Biochemist: This site mixes exposed hydrophobic side chains on a helix with polar loops and strands bearing both charges. How does an antibody cover the greasy part while satisfying the polar groups around it? The target is a thioesterase domain-containing protein from Xylariaceae, possibly just one domain.

Target: MHGGCISTVFDICTTFPLQMISRPGFWQYGGVSRTLNVTYLRPVRVGTTVDIECEVVHAGQRLSSLRGVMRAATTDGTEGPVLAICEHNKANTDPPAPKL

Starting Fv: VH: EVQLVESGAEVKKPGASVKVSCKASGYDFIYHIMHWVRQAPGQRLEWMGWIFAKIGQTKYSQKFQDRVTITRDTSASTAYMELSSLRSEDTAIYYCARNGEPDDERVTSYYIGAMDYWGQGTLVTVSS VL: QSALTQPASVSGSPGQSITISCTGTSSDVRKYKAVSWFQQHPGKAPKLMLYDVSKRHSGVSSRFSGSKSGNTASLTISGLQAEDEADYYCSSGDRSYTVVFGGGTKLTVL

Co-folded model of the target and the binder:
Amino acid sequence: MHGGCISTVFDICTTFPLQMISRPGFWQYGGVSRTLNVTYLRPVRVGTTVDIECEVVHAGQRLSSLRGVMRAATTDGTEGPVLAICEHNKANTDPPAPKL
Amino acid sequence: EVQLVESGAEVKKPGASVKVSCKASGYDFIYHIMHWVRQAPGQRLEWMGWIFAKIGQTKYSQKFQDRVTITRDTSASTAYMELSSLRSEDTAIYYCARNGEPDDERVTSYYIGAMDYWGQGTLVTVSS
Amino acid sequence: QSALTQPASVSGSPGQSITISCTGTSSDVRKYKAVSWFQQHPGKAPKLMLYDVSKRHSGVSSRFSGSKSGNTASLTISGLQAEDEADYYCSSGDRSYTVVFGGGTKLTVL
Repeated sequence: MHGGCISTVFDICTTFPLQMISRPGFWQYGGVSRTLNVTYLRPVRVGTTVDIECEVVHAGQRLSSLRGVMRAATTDGTEGPVLAICEHNKANTDPPAPKL
Repeated sequence: EVQLVESGAEVKKPGASVKVSCKASGYDFIYHIMHWVRQAPGQRLEWMGWIFAKIGQTKYSQKFQDRVTITRDTSASTAYMELSSLRSEDTAIYYCARNGEPDDERVTSYYIGAMDYWGQGTLVTVSS
Repeated sequence: QSALTQPASVSGSPGQSITISCTGTSSDVRKYKAVSWFQQHPGKAPKLMLYDVSKRHSGVSSRFSGSKSGNTASLTISGLQAEDEADYYCSSGDRSYTVVFGGGTKLTVL
């Protein structure tokens, strides 16, 4: 699997938890990436099933920090080895909030 | 008040499809995940999948992924669940259920499954 | 198909306390961070009682409490009342954003 494919998966997957906490006036439109840093620890072979754990580390009004971990999936419920990790920083693109 | 109102009971033959609707009111529909959960008579709750209405993202149970489609109409504040290739064991009550809001923006990924409001349930009977 | 194991039934007398367990099958305890508990009376939709292990949903009596140790979450009901007789389900969302329910526990009061 190409490193660019892994980066795209992390971009999408780490943004999803930020979308889940969004509301009018708070990351309503999901923002844009400022940085996307992926560390490849083990090869990801074609046909490998993976689990991706994603979290919001911090979300302020203007900036957010997101994190992702990609592991090999298992069928027995045990935790597979880490294949890649991601640190993803975003800038909020919401228009300014209206004043009363 | 949050309300989820599902469509009426359905009777279907094996091999048909059913589409159940869930109309939401009392909250901002697009900012909540909507789950679909079924329960066969006398059986446990079974999670089928969810949709996040804001972006249309879905996630499906591995058991149902080949036969279930979850959609929404944001202008109607309505979620839909369609189950195809019906079998007699699909006879069940089908619930929609809203995922609650997180208390803290840092923890959204592990609040999935905190279903705070439920529809009344839609009985789907599959018989020949 | 459930990765969460609950006892099939528990019983208690009015006024007593009981505990219902919900045990995940994975040794990675981080997979069971957010546990919710639901009460279901016959013929009714489930009702959320607790979320995030121990937080009570609005309107839920303080007789209901929750805890977690390792991969096991527990629902404790103190001061049992007849109306507590119901089925109880745990759920957990995993890190892949899928949800699993426990098999359910039938609580009998007396």

Structural biologist: Numbering runs sequentially along each chain. All structures and binding effects here are predictions, not experimental findings. The reference is the best design so far, initially this Fv.

Biochemist: Take VH I55G with VL Y97L. Ile55 touches target Phe16; Tyr97 touches Phe16 and Met20. Is predicted binding better, worse or equivalent?

Structural biologist: Worse. Leu97 keeps both partners, but Gly55 loses Phe16. The pose shifts, and VH Gln57 gains a hydrogen bond to target Gln19. Thinner hydrophobic cover may be responsible, though neither replacement is isolated.

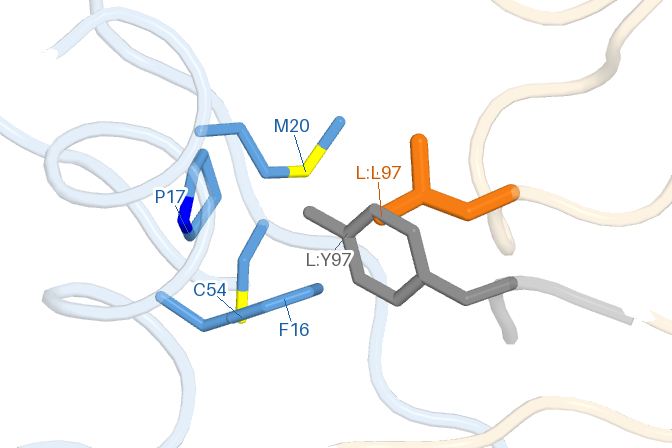
VL Y97L beside target Phe16, Pro17, Met20 and Cys54, with the old side chain gray, the new orange and the target blue. Dashes in these pictures mark polar contacts in a single prediction; only those that persist from model to model count as bonds in the text.

Biochemist: VH Asp104, in CDR-H3, has no stable contact. Is D104E predicted to strengthen or weaken binding?

Structural biologist: Neither. The longer acid also finds no partner.

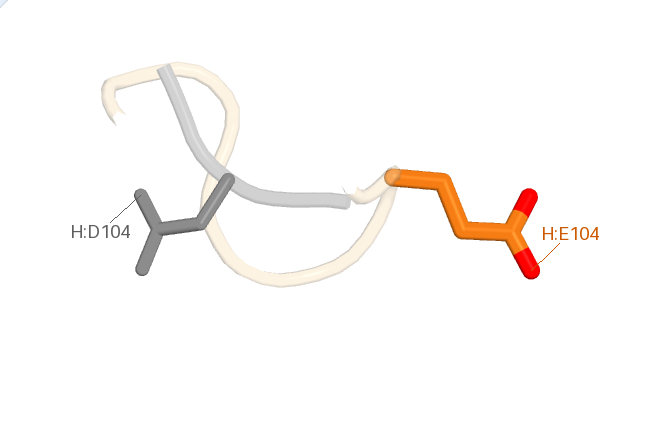
VH D104E, with no target residue close enough to draw.

Biochemist: Does the model favour VH Q57M with E105H? Gln57 rests on target Phe16; Glu105 has no steady partner.

Structural biologist: It rates them about level with the reference. Met57 keeps Phe16 and His105 reaches target Phe26, without apparent net benefit.

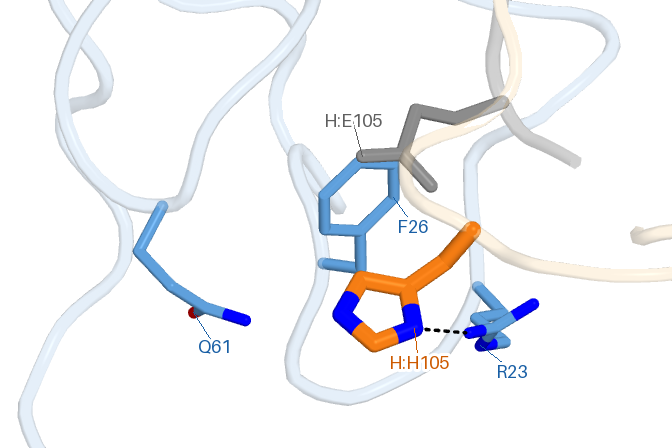
VH E105H near target Arg23, Phe26 and Gln61.

Biochemist: VH Tyr31, in CDR-H1, lies against the target's Ser22, Arg23 and Pro24. Should Y31M raise or lower binding?

Structural biologist: Lower it sharply, by prediction. No reliable pose emerges. A flexible methionine probably cannot replace a flat ring against that loop.

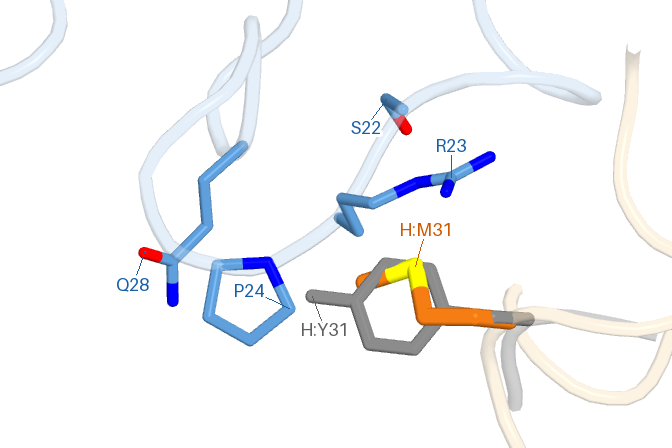
VH Y31M with target Ser22, Arg23, Pro24 and Gln28.

Biochemist: Would VH F52V with S109T be preferred? Phe52, in CDR-H2, contacts target Phe16, Gln19 and Met20; Ser109 holds nothing.

Structural biologist: No, the reference is predicted to bind far better, and the mutant cannot be placed confidently. I suspect valine is too small to span that patch, but the replacements come together.

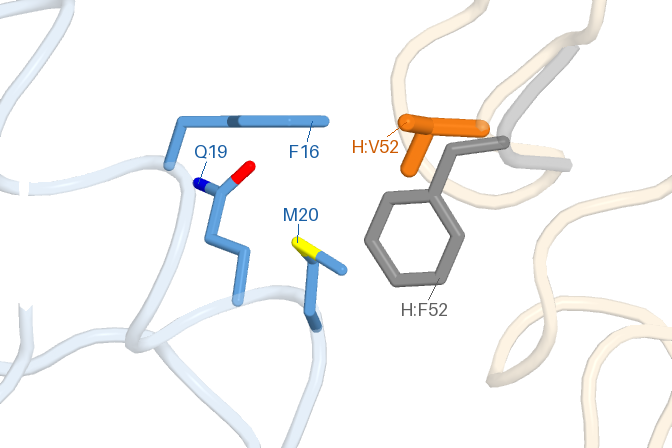
VH F52V with target Phe16, Gln19 and Met20.

Biochemist: Evaluate VH E101K with E105K. Neither CDR-H3 glutamate engages the target steadily.

Structural biologist: A better predicted binder, and the new reference. Lys101 hydrogen-bonds to the backbone of target Met20 and Ser22, Lys105 meets Phe26, and VH Lys54 adds a bond to the Trp27 backbone. Lysine can donate to exposed carbonyls at a helix end, which glutamate cannot. That may explain the gain, though credit belongs to the pair.

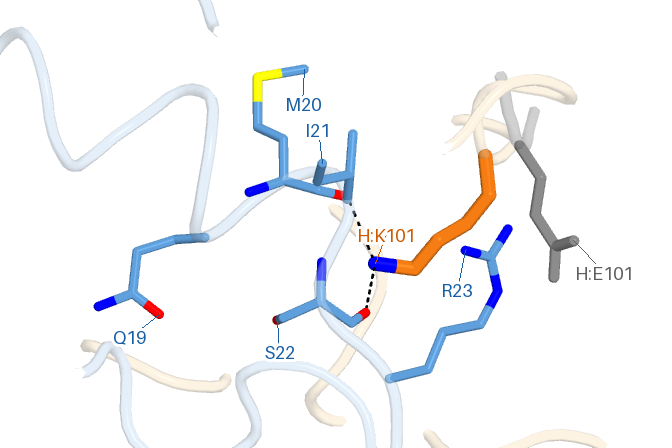
VH E101K beside the target stretch from Gln19 to Arg23.

Biochemist: VH Val107 only grazes target Val56. Does V107A strengthen or weaken computed binding?

Structural biologist: It strengthens it, and is carried forward. Ala107 brushes target Ile21 and VH Tyr110 settles against it, while VL Arg95 loses a salt bridge to Asp51. Perhaps the smaller side chain lets the loop seat better.

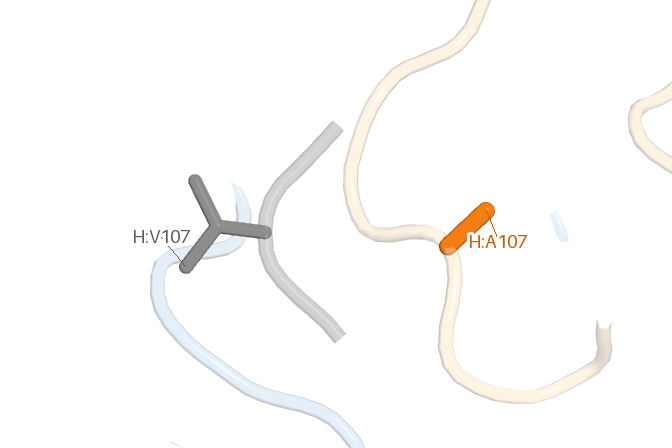
VH V107A, with no target residue within drawing range.

Biochemist: Comment on VH Y111T, where the tyrosine lacks a steady contact.

Structural biologist: The prediction neither favours nor disfavours it, so the reference stays. Thr111 is also unengaged. VL Arg30 loses both its salt bridge to target Glu79 and its proximity to the like-charged Arg71, which might cancel.

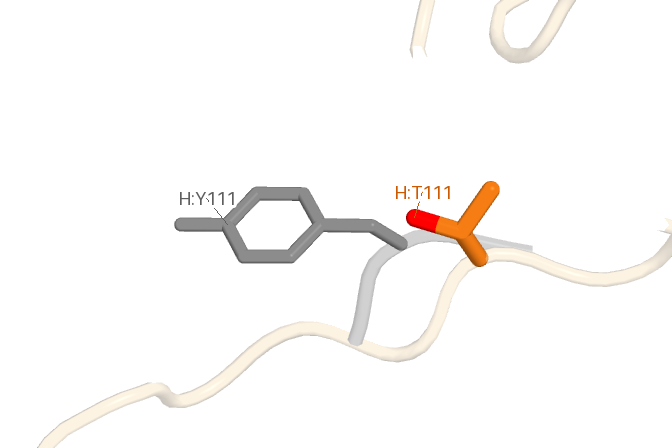
VH Y111T, with no target residue nearby.

Biochemist: Neither VH His32 nor Met115 holds the target. Would H32Y with M115F be expected to raise or lower binding?

Structural biologist: Lower it, most likely. Neither new ring engages the target, so contacts offer no explanation.

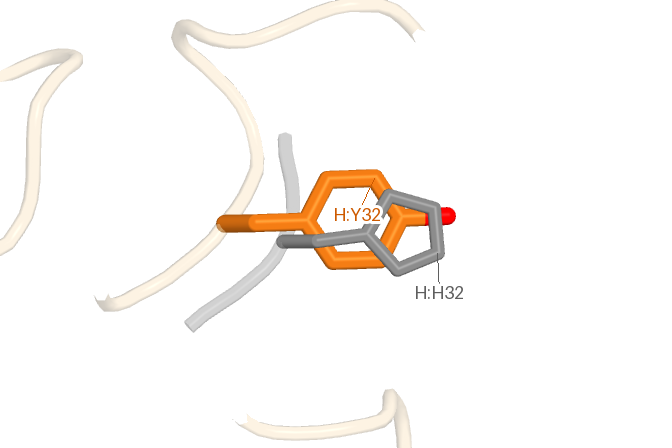
VH H32Y, with no target residue close enough to show.

Biochemist: Would VH D104E with M115F be preferred? Asp104 now skims target Arg23; Met115 remains unengaged.

Structural biologist: Yes, it is predicted to bind better and becomes the reference. Glu104 lies against target Val56 and His58 and hydrogen-bonds to the Ala59 backbone. Phe115 makes no stable contact, and VH Pro102 and Tyr110 let go of Arg23 and Ile21 respectively. Glutamate's extra reach plausibly helps, but D104E alone was neutral earlier, so it may need Phe115 or the intervening replacements.

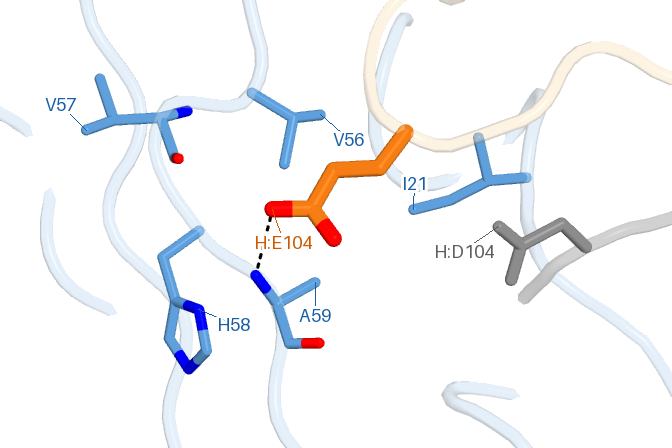
VH D104E with target Ile21, Val56, Val57, His58 and Ala59.

Biochemist: Evaluate VH Y111T with VL A34Y. Neither original residue has a steady partner.

Structural biologist: A far worse binder in the model. Both positions stay unengaged. VH Pro102 regains its backbone bond to target Arg23, and VL Arg95 leaves Arg71 and pairs with Glu55. Those changes look helpful and do not explain the drop.

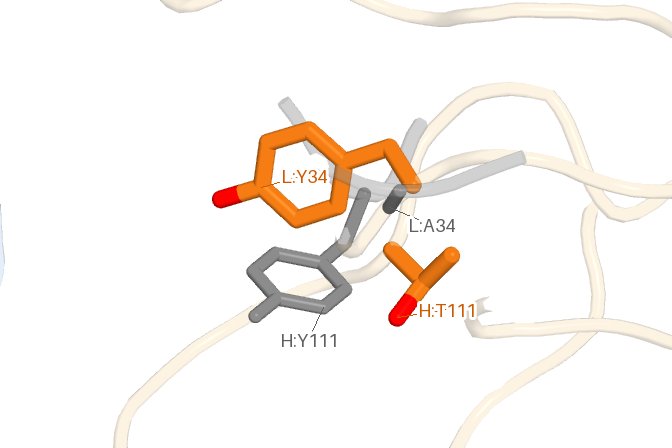
VH Y111T and VL A34Y, with no target residue in range.

Biochemist: Is VH S109I with Y111T predicted to strengthen or weaken binding? Neither Ser109 nor Tyr111 holds the target.

Structural biologist: Weaken it. The new residues make no lasting contact, and VH Phe52 loses target Phe16. An altered CDR-H3 may disturb the hydrophobic packing indirectly.

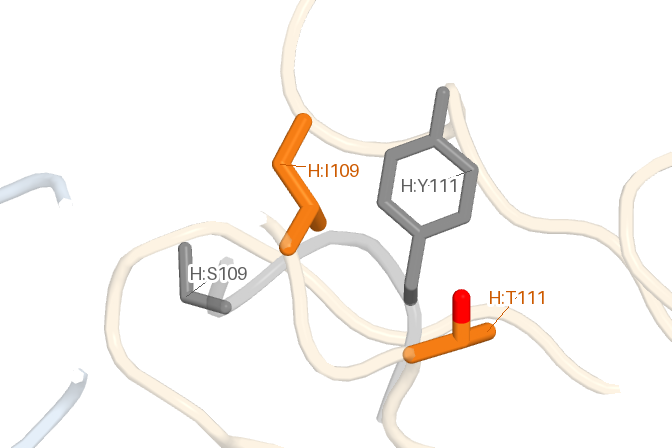
VH S109I and Y111T, with no target residue near enough to draw.

Biochemist: What about VH G100R with S109I, both at positions without steady contacts?

Structural biologist: The prediction disfavours the pair. Arg100 finds no partner, and Ile109 just grazes target Glu53 and Cys54. Replacing glycine could strain the loop, but the cause is unresolved.

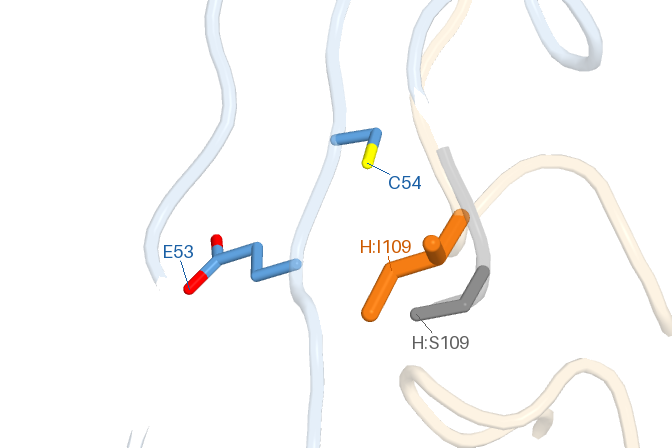
VH S109I near target Glu53 and Cys54.

Biochemist: Relative to the present reference, should VH Y111T alone raise or lower binding? Tyr111 still has no stable partner.

Structural biologist: Lower it, the model says. Thr111 brushes target Met20, VH Pro102 takes over Ile21 from Lys101, and Ala107 forms a backbone hydrogen bond with Val56. VL Arg95 loses its packing and salt bridge with target Glu53. Since this replacement was neutral earlier, Tyr111 may support the loop's newer arrangement.

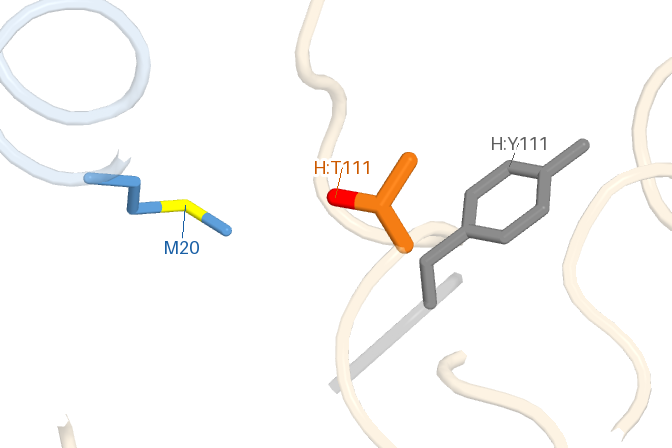
VH Y111T near target Met20.

Biochemist: Would VH Y31F with Y110S be preferred? Tyr31 lies along target Ser22 to Pro24; Tyr110 packs against Glu53 and hydrogen-bonds to it.

Structural biologist: No, predicted binding is far worse. Phe31 keeps the loop contacts and adds target Gln28, whereas Ser110 loses Glu53. That points toward position 110, though Tyr31's missing hydroxyl could also matter.

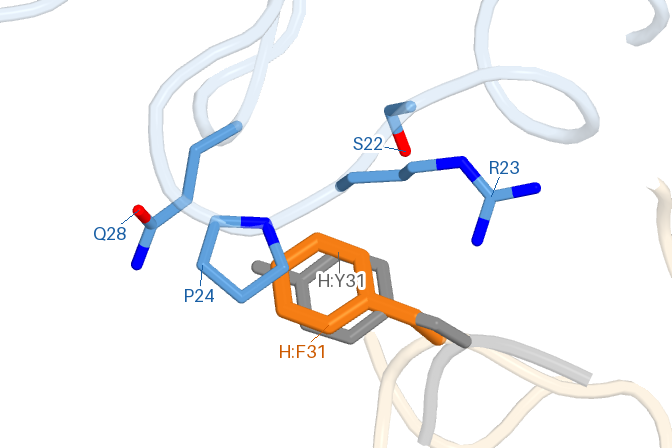
VH Y31F with target Ser22, Arg23, Pro24 and Gln28.

Biochemist: Which design is best overall?

Structural biologist: The one carrying VH E101K, D104E, E105K, V107A and M115F. It is predicted to bind far better than the starting Fv, with moderate confidence in the interface.

Its sequence: VH: EVQLVESGAEVKKPGASVKVSCKASGYDFIYHIMHWVRQAPGQRLEWMGWIFAKIGQTKYSQKFQDRVTITRDTSASTAYMELSSLRSEDTAIYYCARNGKPDEKRATSYYIGAFDYWGQGTLVTVSS VL: QSALTQPASVSGSPGQSITISCTGTSSDVRKYKAVSWFQQHPGKAPKLMLYDVSKRHSGVSSRFSGSKSGNTASLTISGLQAEDEADYYCSSGDRSYTVVFGGGTKLTVL

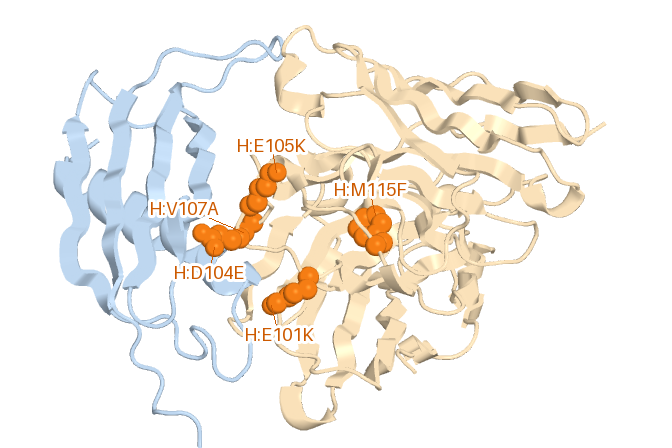
The final complex, with the target pale blue, the binder pale orange and the changed side chains as orange spheres.

Biochemist: So what does this target want?

Structural biologist: The predictions favour bulky hydrophobic cover over its Phe16 and Met20, supplied chiefly by VH Trp50, Phe52 and Ile55 and VL Tyr97, and an aromatic ring at VH 31 against the adjoining loop. Around that core, they favour long hydrogen-bond donors, VH Lys54 and Lys101, facing the target backbone. CDR-H3 does best with a small residue at 107 and, in this background, glutamate at 104 reaching Ala59. Target Glu53 is met by VH Tyr110 and VL Arg30 and Arg95, although both arginines sit near its Arg71.

The mutants argue against stripping away the interface rings or Ile55, and against adding bulk indiscriminately. Even a residue without steady target contacts, such as VH Tyr111, can be worth keeping.